Shaping a nanobody against a bacterial PIN domain protein

The target, a bacterial PIN domain-containing protein: MILVDTNIIIDFWKQPSEKYKKVFMNEDIAICGIVIAELIHGAKTEKEIKKIIEALDCFTFLNISEKDWFEIGKLLNKLKNKGLNFPFQDGVLSYLAIKNNFAIWTNDKHFDLIQKNIQKLKIYKID

The starting binder, a nanobody: QVQLQESGGGLVQAGGSLRLSCAASGNLSRILSMGWYRQAPGKEREFVASIFMAIATFYADSVKGRFTISRDNAKNTVYLQMNSLKPEDTAVYYCAVQKAISSRSKELETYWGQGTQVTVSS

Predicted complex (target, then binder):
Amino acid sequence: MILVDTNIIIDFWKQPSEKYKKVFMNEDIAICGIVIAELIHGAKTEKEIKKIIEALDCFTFLNISEKDWFEIGKLLNKLKNKGLNFPFQDGVLSYLAIKNNFAIWTNDKHFDLIQKNIQKLKIYKID
Amino acid sequence: QVQLQESGGGLVQAGGSLRLSCAASGNLSRILSMGWYRQAPGKEREFVASIFMAIATFYADSVKGRFTISRDNAKNTVYLQMNSLKPEDTAVYYCAVQKAISSRSKELETYWGQGTQVTVSS
Repeated sequence: MILVDTNIIIDFWKQPSEKYKKVFMNEDIAICGIVIAELIHGAKTEKEIKKIIEALDCFTFLNISEKDWFEIGKLLNKLKNKGLNFPFQDGVLSYLAIKNNFAIWTNDKHFDLIQKNIQKLKIYKID
Repeated sequence: QVQLQESGGGLVQAGGSLRLSCAASGNLSRILSMGWYRQAPGKEREFVASIFMAIATFYADSVKGRFTISRDNAKNTVYLQMNSLKPEDTAVYYCAVQKAISSRSKELETYWGQGTQVTVSS
């Protein structure tokens, strides 16, 4: 199963490609609350919000427990102590991917650097 | 289960226009795509246009710039506006919906309408 980053969905909606369409059709896609909130926050109208909710109905939602929040904080603290300061949402996605043994689908090079320091992190690459 | 009812087909002269409609009913959750396919006599069914993940549109190269797919969110209806029609567009046009069986599996079911005939005379 693949855990999708917000920008993958945004990029697909702005400039649809056959490569991305094939991944959405053929792979089991997971999504977390951070990505959902970012997509809806970016919408300008109620009609856009309804379309976003409808589009995400096909994906598996990943919940974040109270215990998971403690572990996310520990992960980000560990990376900071190595001189690596990442956006909070990158820590959430990295933790969820590692915990569930999922690959992150992203074009963000931050995850390559995280993977160097946490080898369990898997990154899904198109191509 | 999804039921699809097409309308709007007919006979038109080359250069003319038609608008196809597809009304969807039944269990409309987890729809991955809604779109149009066509089949000319003696040919395989071919892709025409789709709306994917509610927003993204795709077109076959042969119809780009002439055909426009759209949907009415309130009525679960998909439209195909066909402009600058050519004799080569003559076919039975089918509405199709691809739907995920569950959110935990990417198993897809495809539902088809009965088809509507489009005939373009020269």

Residues are numbered sequentially along each chain, without an antibody numbering scheme. The binder's CDR2 loop lies against a largely hydrophobic patch that includes target F12, W13, P16, F24 and M25. CDR1 reaches target M25, D57 and C58, while CDR3 meets the loop residues N26 to D28 and T60. All structures and effects on binding here are a model's estimates, and none has been measured.

Each round alters the template, meaning the best design so far. We begin in CDR3, where binder R104 only grazes target D28 and T60. If you try R104->Y, what would you anticipate? Essentially no change in predicted binding. The tyrosine rests against T60, but this contact seems to add little, and the template keeps its arginine.

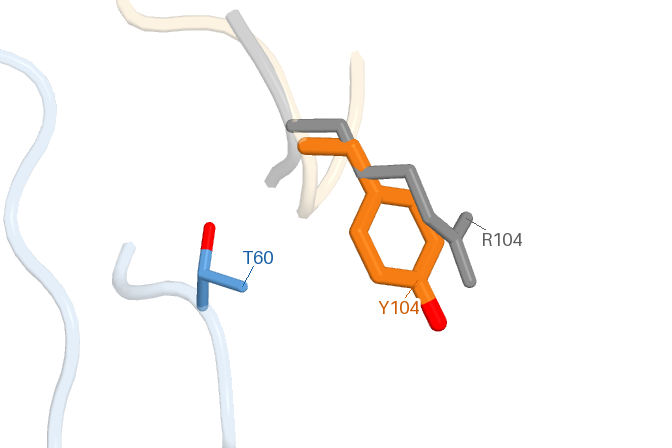
R104->Y beside target T60, with the old side chain in gray, the new one in orange and target residues in blue. In every panel, a dashed line is a polar contact in that particular model; a bond that most other predictions lack is treated as absent in the text.

Binder A100, also in CDR3, has no stable contact with the target. With A100->V, does the binder become less sticky? No, it is predicted to become stickier. Valine reaches target C58, and its extra methyl groups probably fill space that alanine leaves empty. V100 joins the template.

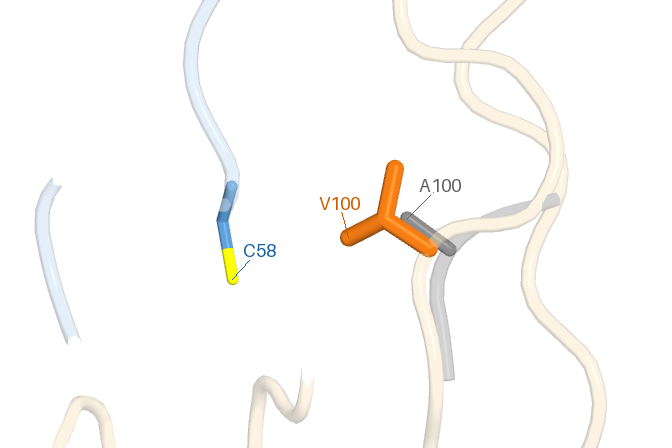
A100->V with target C58.

Binder S103 in CDR3 hydrogen-bonds to target T60. Up, down or flat: binding after S103->T? Flat, in the prediction. Threonine keeps the hydroxyl, bonds to T60 and packs against target C58, F59 and T60, while a couple of contacts fade elsewhere. Serine stays.

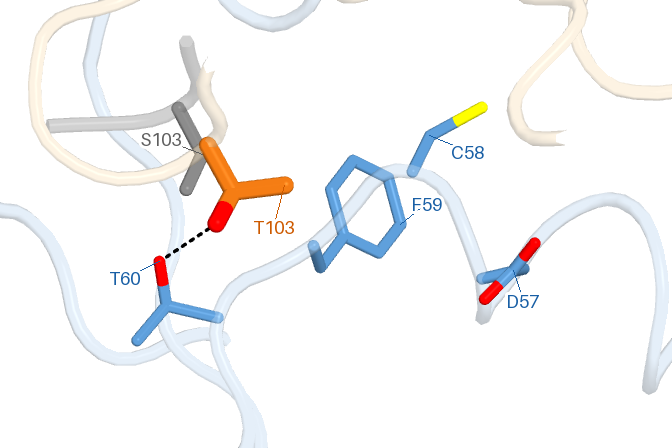
S103->T with target D57, C58, F59 and T60.

In CDR2, binder F58 lies against target F12, P16, S17, E18 and K21. What would you expect from F58->Y? A decline in predicted binding. Tyrosine forms a hydrogen bond to the backbone of S17 but keeps only the packing against K21. Accommodating the hydroxyl likely pulls the ring out of its seat, so the template retains phenylalanine.

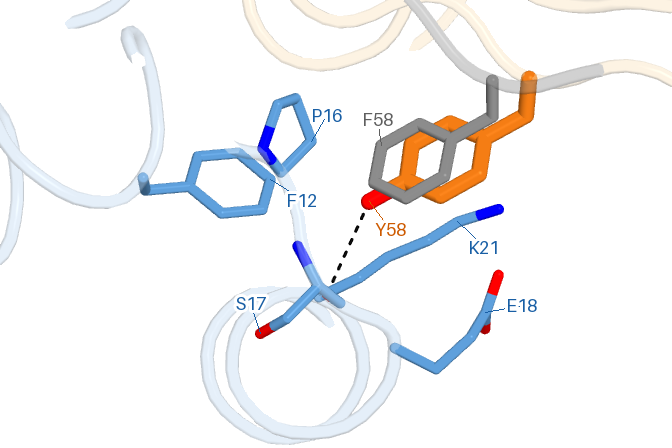
F58->Y with target F12, P16, S17, E18 and K21.

Binder A54 in CDR2 touches target K51 and E54 on a helix. Does A54->L loosen the binder's hold? Yes, the modelled hold is weaker. Leucine touches only E54, and binder L32 and V100 both lose target C58. The larger side chain may prop the two surfaces apart, and it is dropped.

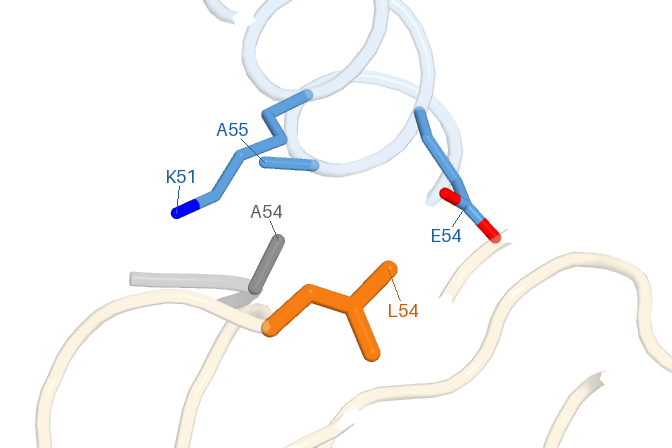
A54->L with target K51, E54 and A55.

Next door, binder I55 packs against target W13 and K51. Does binding rise, fall or hold after I55->K? It is predicted to rise. Lysine preserves both contacts and adds a salt bridge to target E48. Its hydrocarbon stem can stand in for isoleucine while its charged tip reaches the acid, which probably explains the gain. K55 is carried forward.

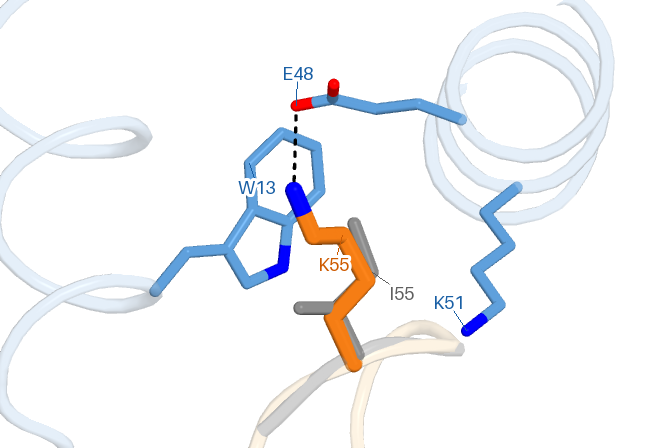
I55->K with target W13, E48 and K51.

Binder M53 in CDR2 sits among target F12, F24 and F59, and its backbone hydrogen-bonds to W13. What do you anticipate from M53->P? A steep decline in predicted binding, with no reliable bound arrangement emerging. There are thus no new contacts to interpret, but proline lacks a backbone NH and restricts the chain, so it may disrupt both the hydrogen bond and the loop's shape. Methionine remains.

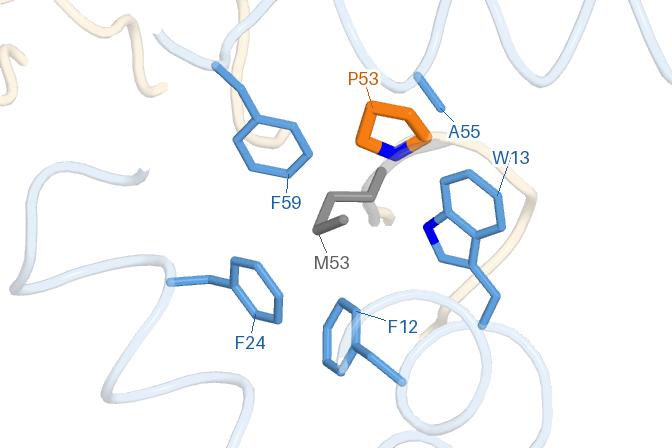
M53->P with target F12, W13, F24, A55 and F59.

Binder S103 now bonds to target T60 through both backbone and side chain. On the template that includes K55, does S103->T make the binder less sticky? No, it is predicted to be about equally sticky. Both bonds survive, and the added packing against target C58, F59 and T60 again brings no clear benefit. Serine is retained.

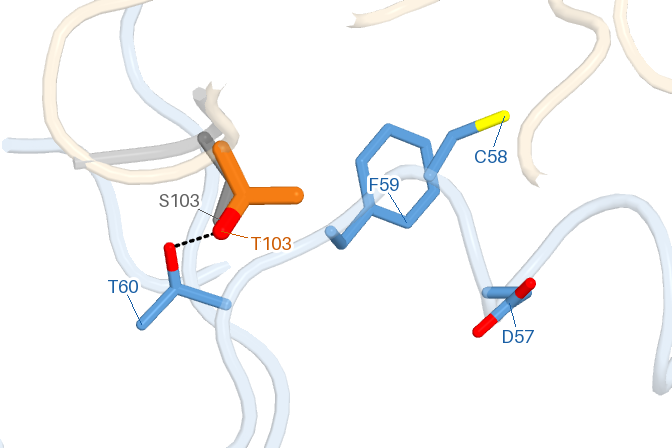
S103->T with target D57, C58, F59 and T60.

In CDR1, binder L32 touches target M25 and C58. Up, down or flat after L32->W? Predicted binding goes down. Tryptophan additionally reaches target F24 and F59, but binder R30 loses its packing against D57, and K106 slips off E27. The big ring perhaps makes room at its neighbours' expense, and the template keeps leucine.

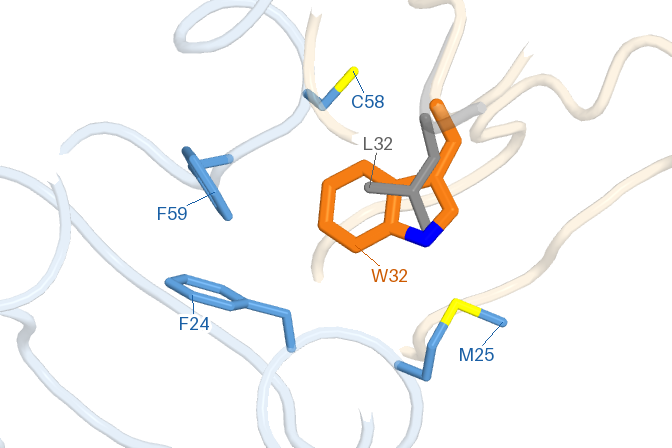
L32->W with target F24, M25, C58 and F59.

Return to binder M53, with its three target phenylalanines and its backbone bond to W13. What would M53->L do? Essentially nothing to computed binding. Leucine preserves all these contacts and adds target A55, suggesting that a similarly sized hydrophobic residue can do the same job. The template is unchanged.

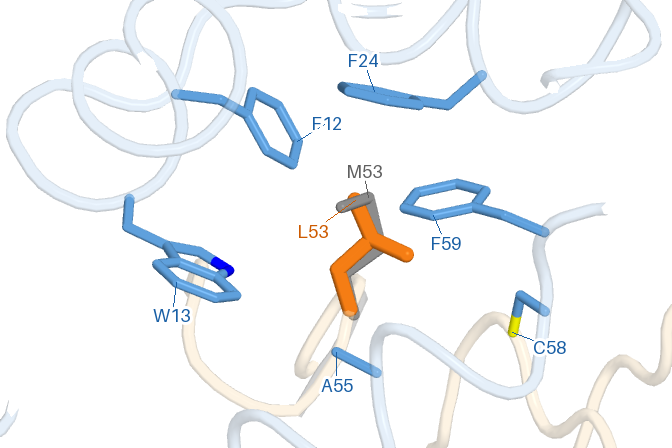
M53->L with target F12, W13, F24, A55, C58 and F59.

Binder S102 in CDR3 makes no lasting contact with the target. Is the binder less sticky with S102->G? No, the prediction makes it stickier. Glycine makes no lasting contact either, but its neighbours shift. Binder R104 settles against target D28, and S105 bonds to the backbone of E27 and I29, while R30 and K106 each give up a backbone hydrogen bond. Glycine's flexibility plausibly lets the loop find a better fit. G102 enters the template.

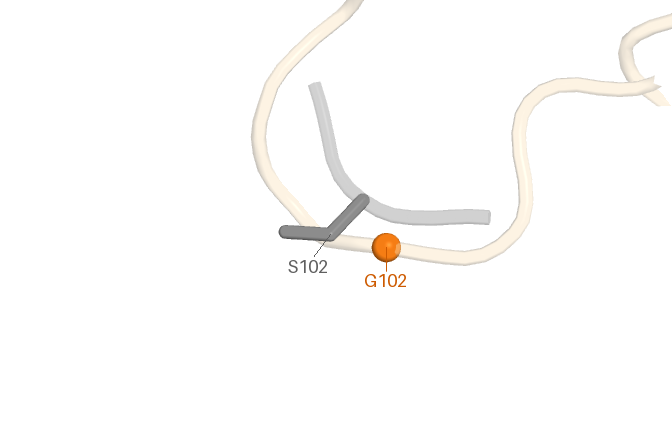
S102->G, with no target residue near enough to be drawn.

Binder A56 in CDR2 nestles against target F12 and P16. Which way does binding go after A56->P? Sharply down in the prediction, which yields no trustworthy placement of the binder. Proline's ring may be incompatible with the backbone shape needed here, though no contacts are available to confirm it. Alanine stays.

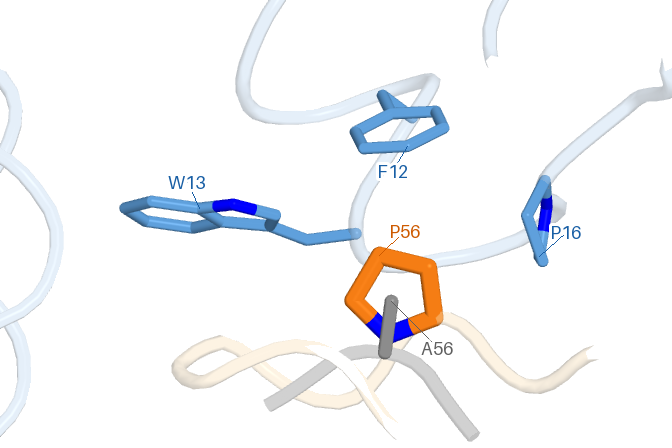
A56->P with target F12, W13 and P16.

Binder K106 in CDR3 lies along target N26, E27 and D28. What outcome would you expect for K106->S? Little change in predicted binding. Serine gives up that packing but bonds to D28 through both backbone and hydroxyl, apparently an even trade. The positive charge seems dispensable, although the template keeps lysine.

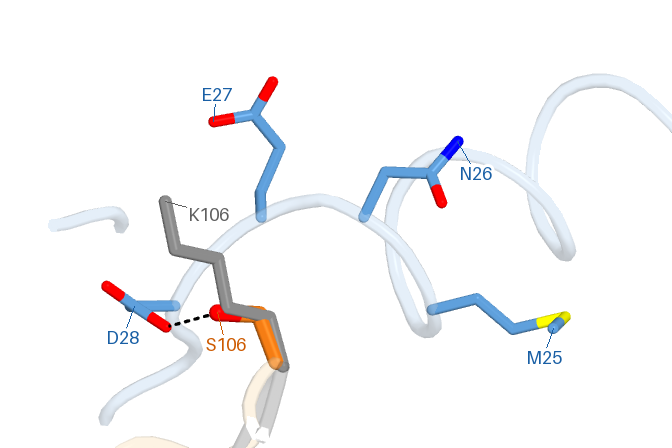
K106->S with target M25, N26, E27 and D28.

With binder K106 still along that target loop, does K106->F weaken the grip? Yes, the computed grip is weaker. Phenylalanine covers target M25 through D28 and makes a backbone bond to D28, but binder S103 loses its backbone bond to T60. The bulky ring may displace CDR3, and it is not adopted.

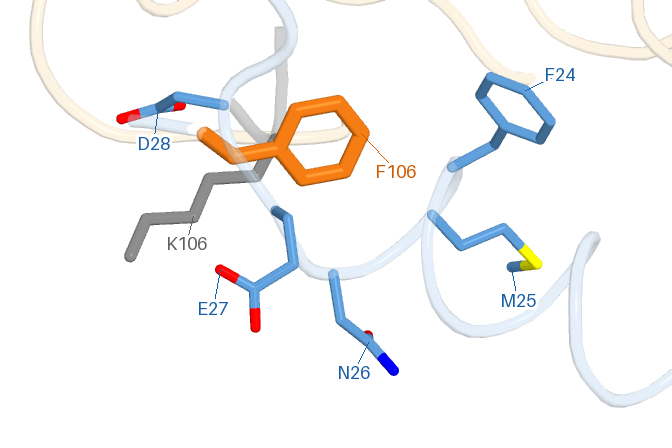
K106->F with target F24, M25, N26, E27 and D28.

K106->R keeps the positive charge beside target N26, E27 and D28. Is binding up, down or flat? Down, as modelled. Arginine bonds to the backbone of target F24, E27 and C58, yet binder S103 again loses its backbone bond to T60, R104 leaves D28, and S105 loses its bond to E27. As with phenylalanine, a large end group seems to gain its own contacts by unsettling the loop. Lysine remains.

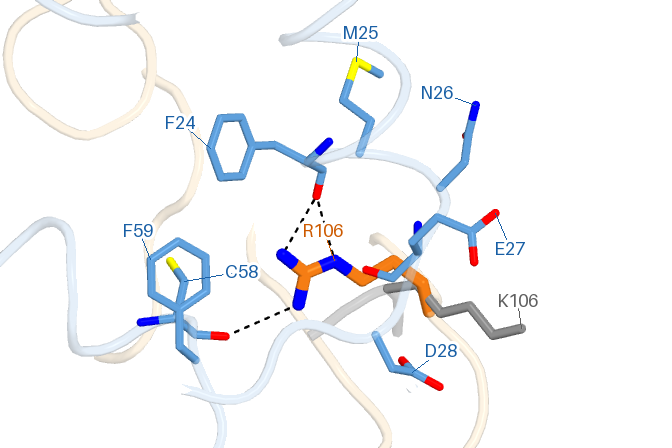
K106->R with target F24, M25, N26, E27, D28, C58 and F59.

Consider binder A56 again, against target F12 and P16. What would you anticipate from A56->E? A large drop in predicted binding. Glutamate touches both residues and W13 too, but binder M53 loses its backbone bond to W13. A longer, charged side chain is probably both crowded and poorly solvated in this hydrophobic spot. The template holds on to alanine.

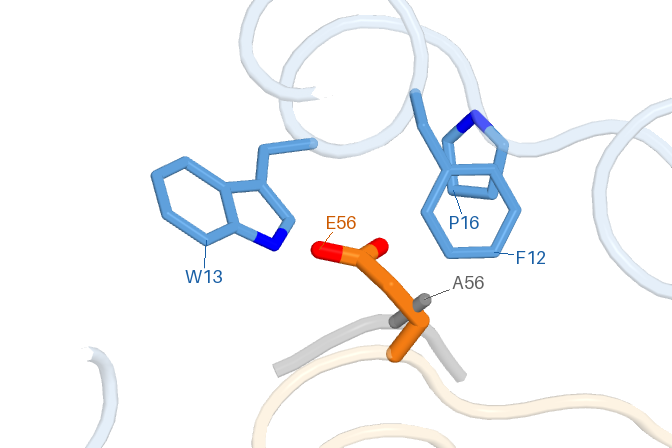
A56->E with target F12, W13 and P16.

Binder F58 still spans target F12, P16, S17, E18 and K21. Does F58->Q make the binder less sticky? Yes, far less by the prediction. Glutamine hydrogen-bonds to E18 and K21 but packs only against P16 and K21, and several CDR3 contacts disappear. Like tyrosine, it loses F12, suggesting that polar bonds cannot replace the ring's broad packing. Phenylalanine is kept.

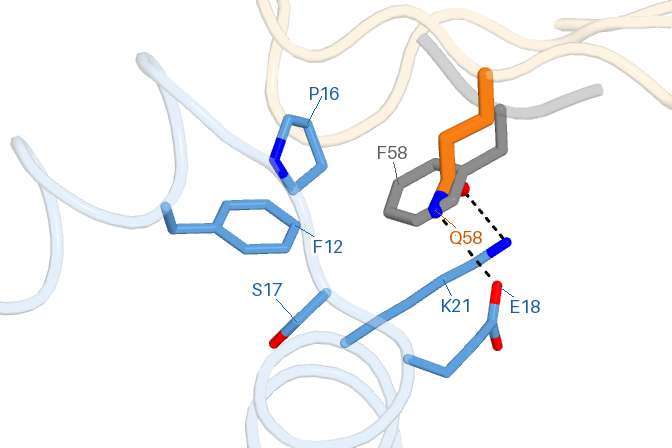
F58->Q with target F12, P16, S17, E18 and K21.

The best design overall carries I55->K/A100->V/S102->G. It has a confidently modelled interface and is predicted to bind far better than the starting nanobody.

Its sequence: QVQLQESGGGLVQAGGSLRLSCAASGNLSRILSMGWYRQAPGKEREFVASIFMAKATFYADSVKGRFTISRDNAKNTVYLQMNSLKPEDTAVYYCAVQKVIGSRSKELETYWGQGTQVTVSS

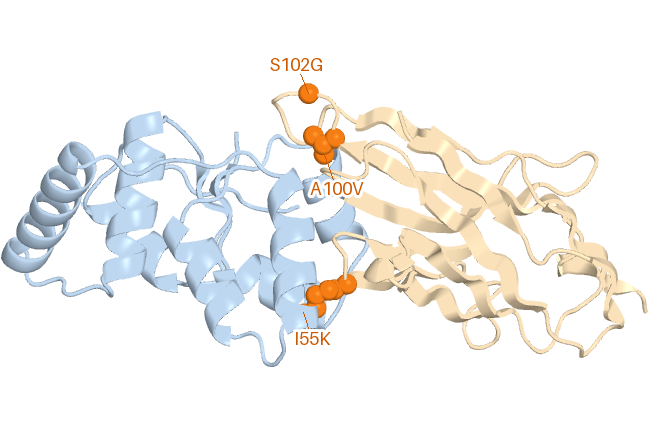
The whole final complex, with the target in pale blue, the binder in pale orange and the side chains that differ from the start as orange spheres.

The predictions favor a binder whose CDR2 fits closely over the target's aromatic patch. That means phenylalanine at binder position 58, methionine or leucine at 53, and small alanines at 54 and 56. At 55, lysine pairs with target E48 while still packing against W13. Binder F52 on the aromatic patch and the salt bridge from framework R71 to target E54 persist throughout the comparison of start and finish, though neither was varied.

Around target C58, the predictions favor moderate hydrophobic residues, leucine at binder 32 and valine at 100. In CDR3 they favor glycine at 102, serine or threonine at 103 to bond with target T60, and lysine or serine at 106. They argue against proline at 53 or 56, glutamate at 56, tyrosine or glutamine at 58, and extra bulk at 32, 54 or 106. On this target, a side chain's new contacts appear to help only when the surrounding loops keep their fit.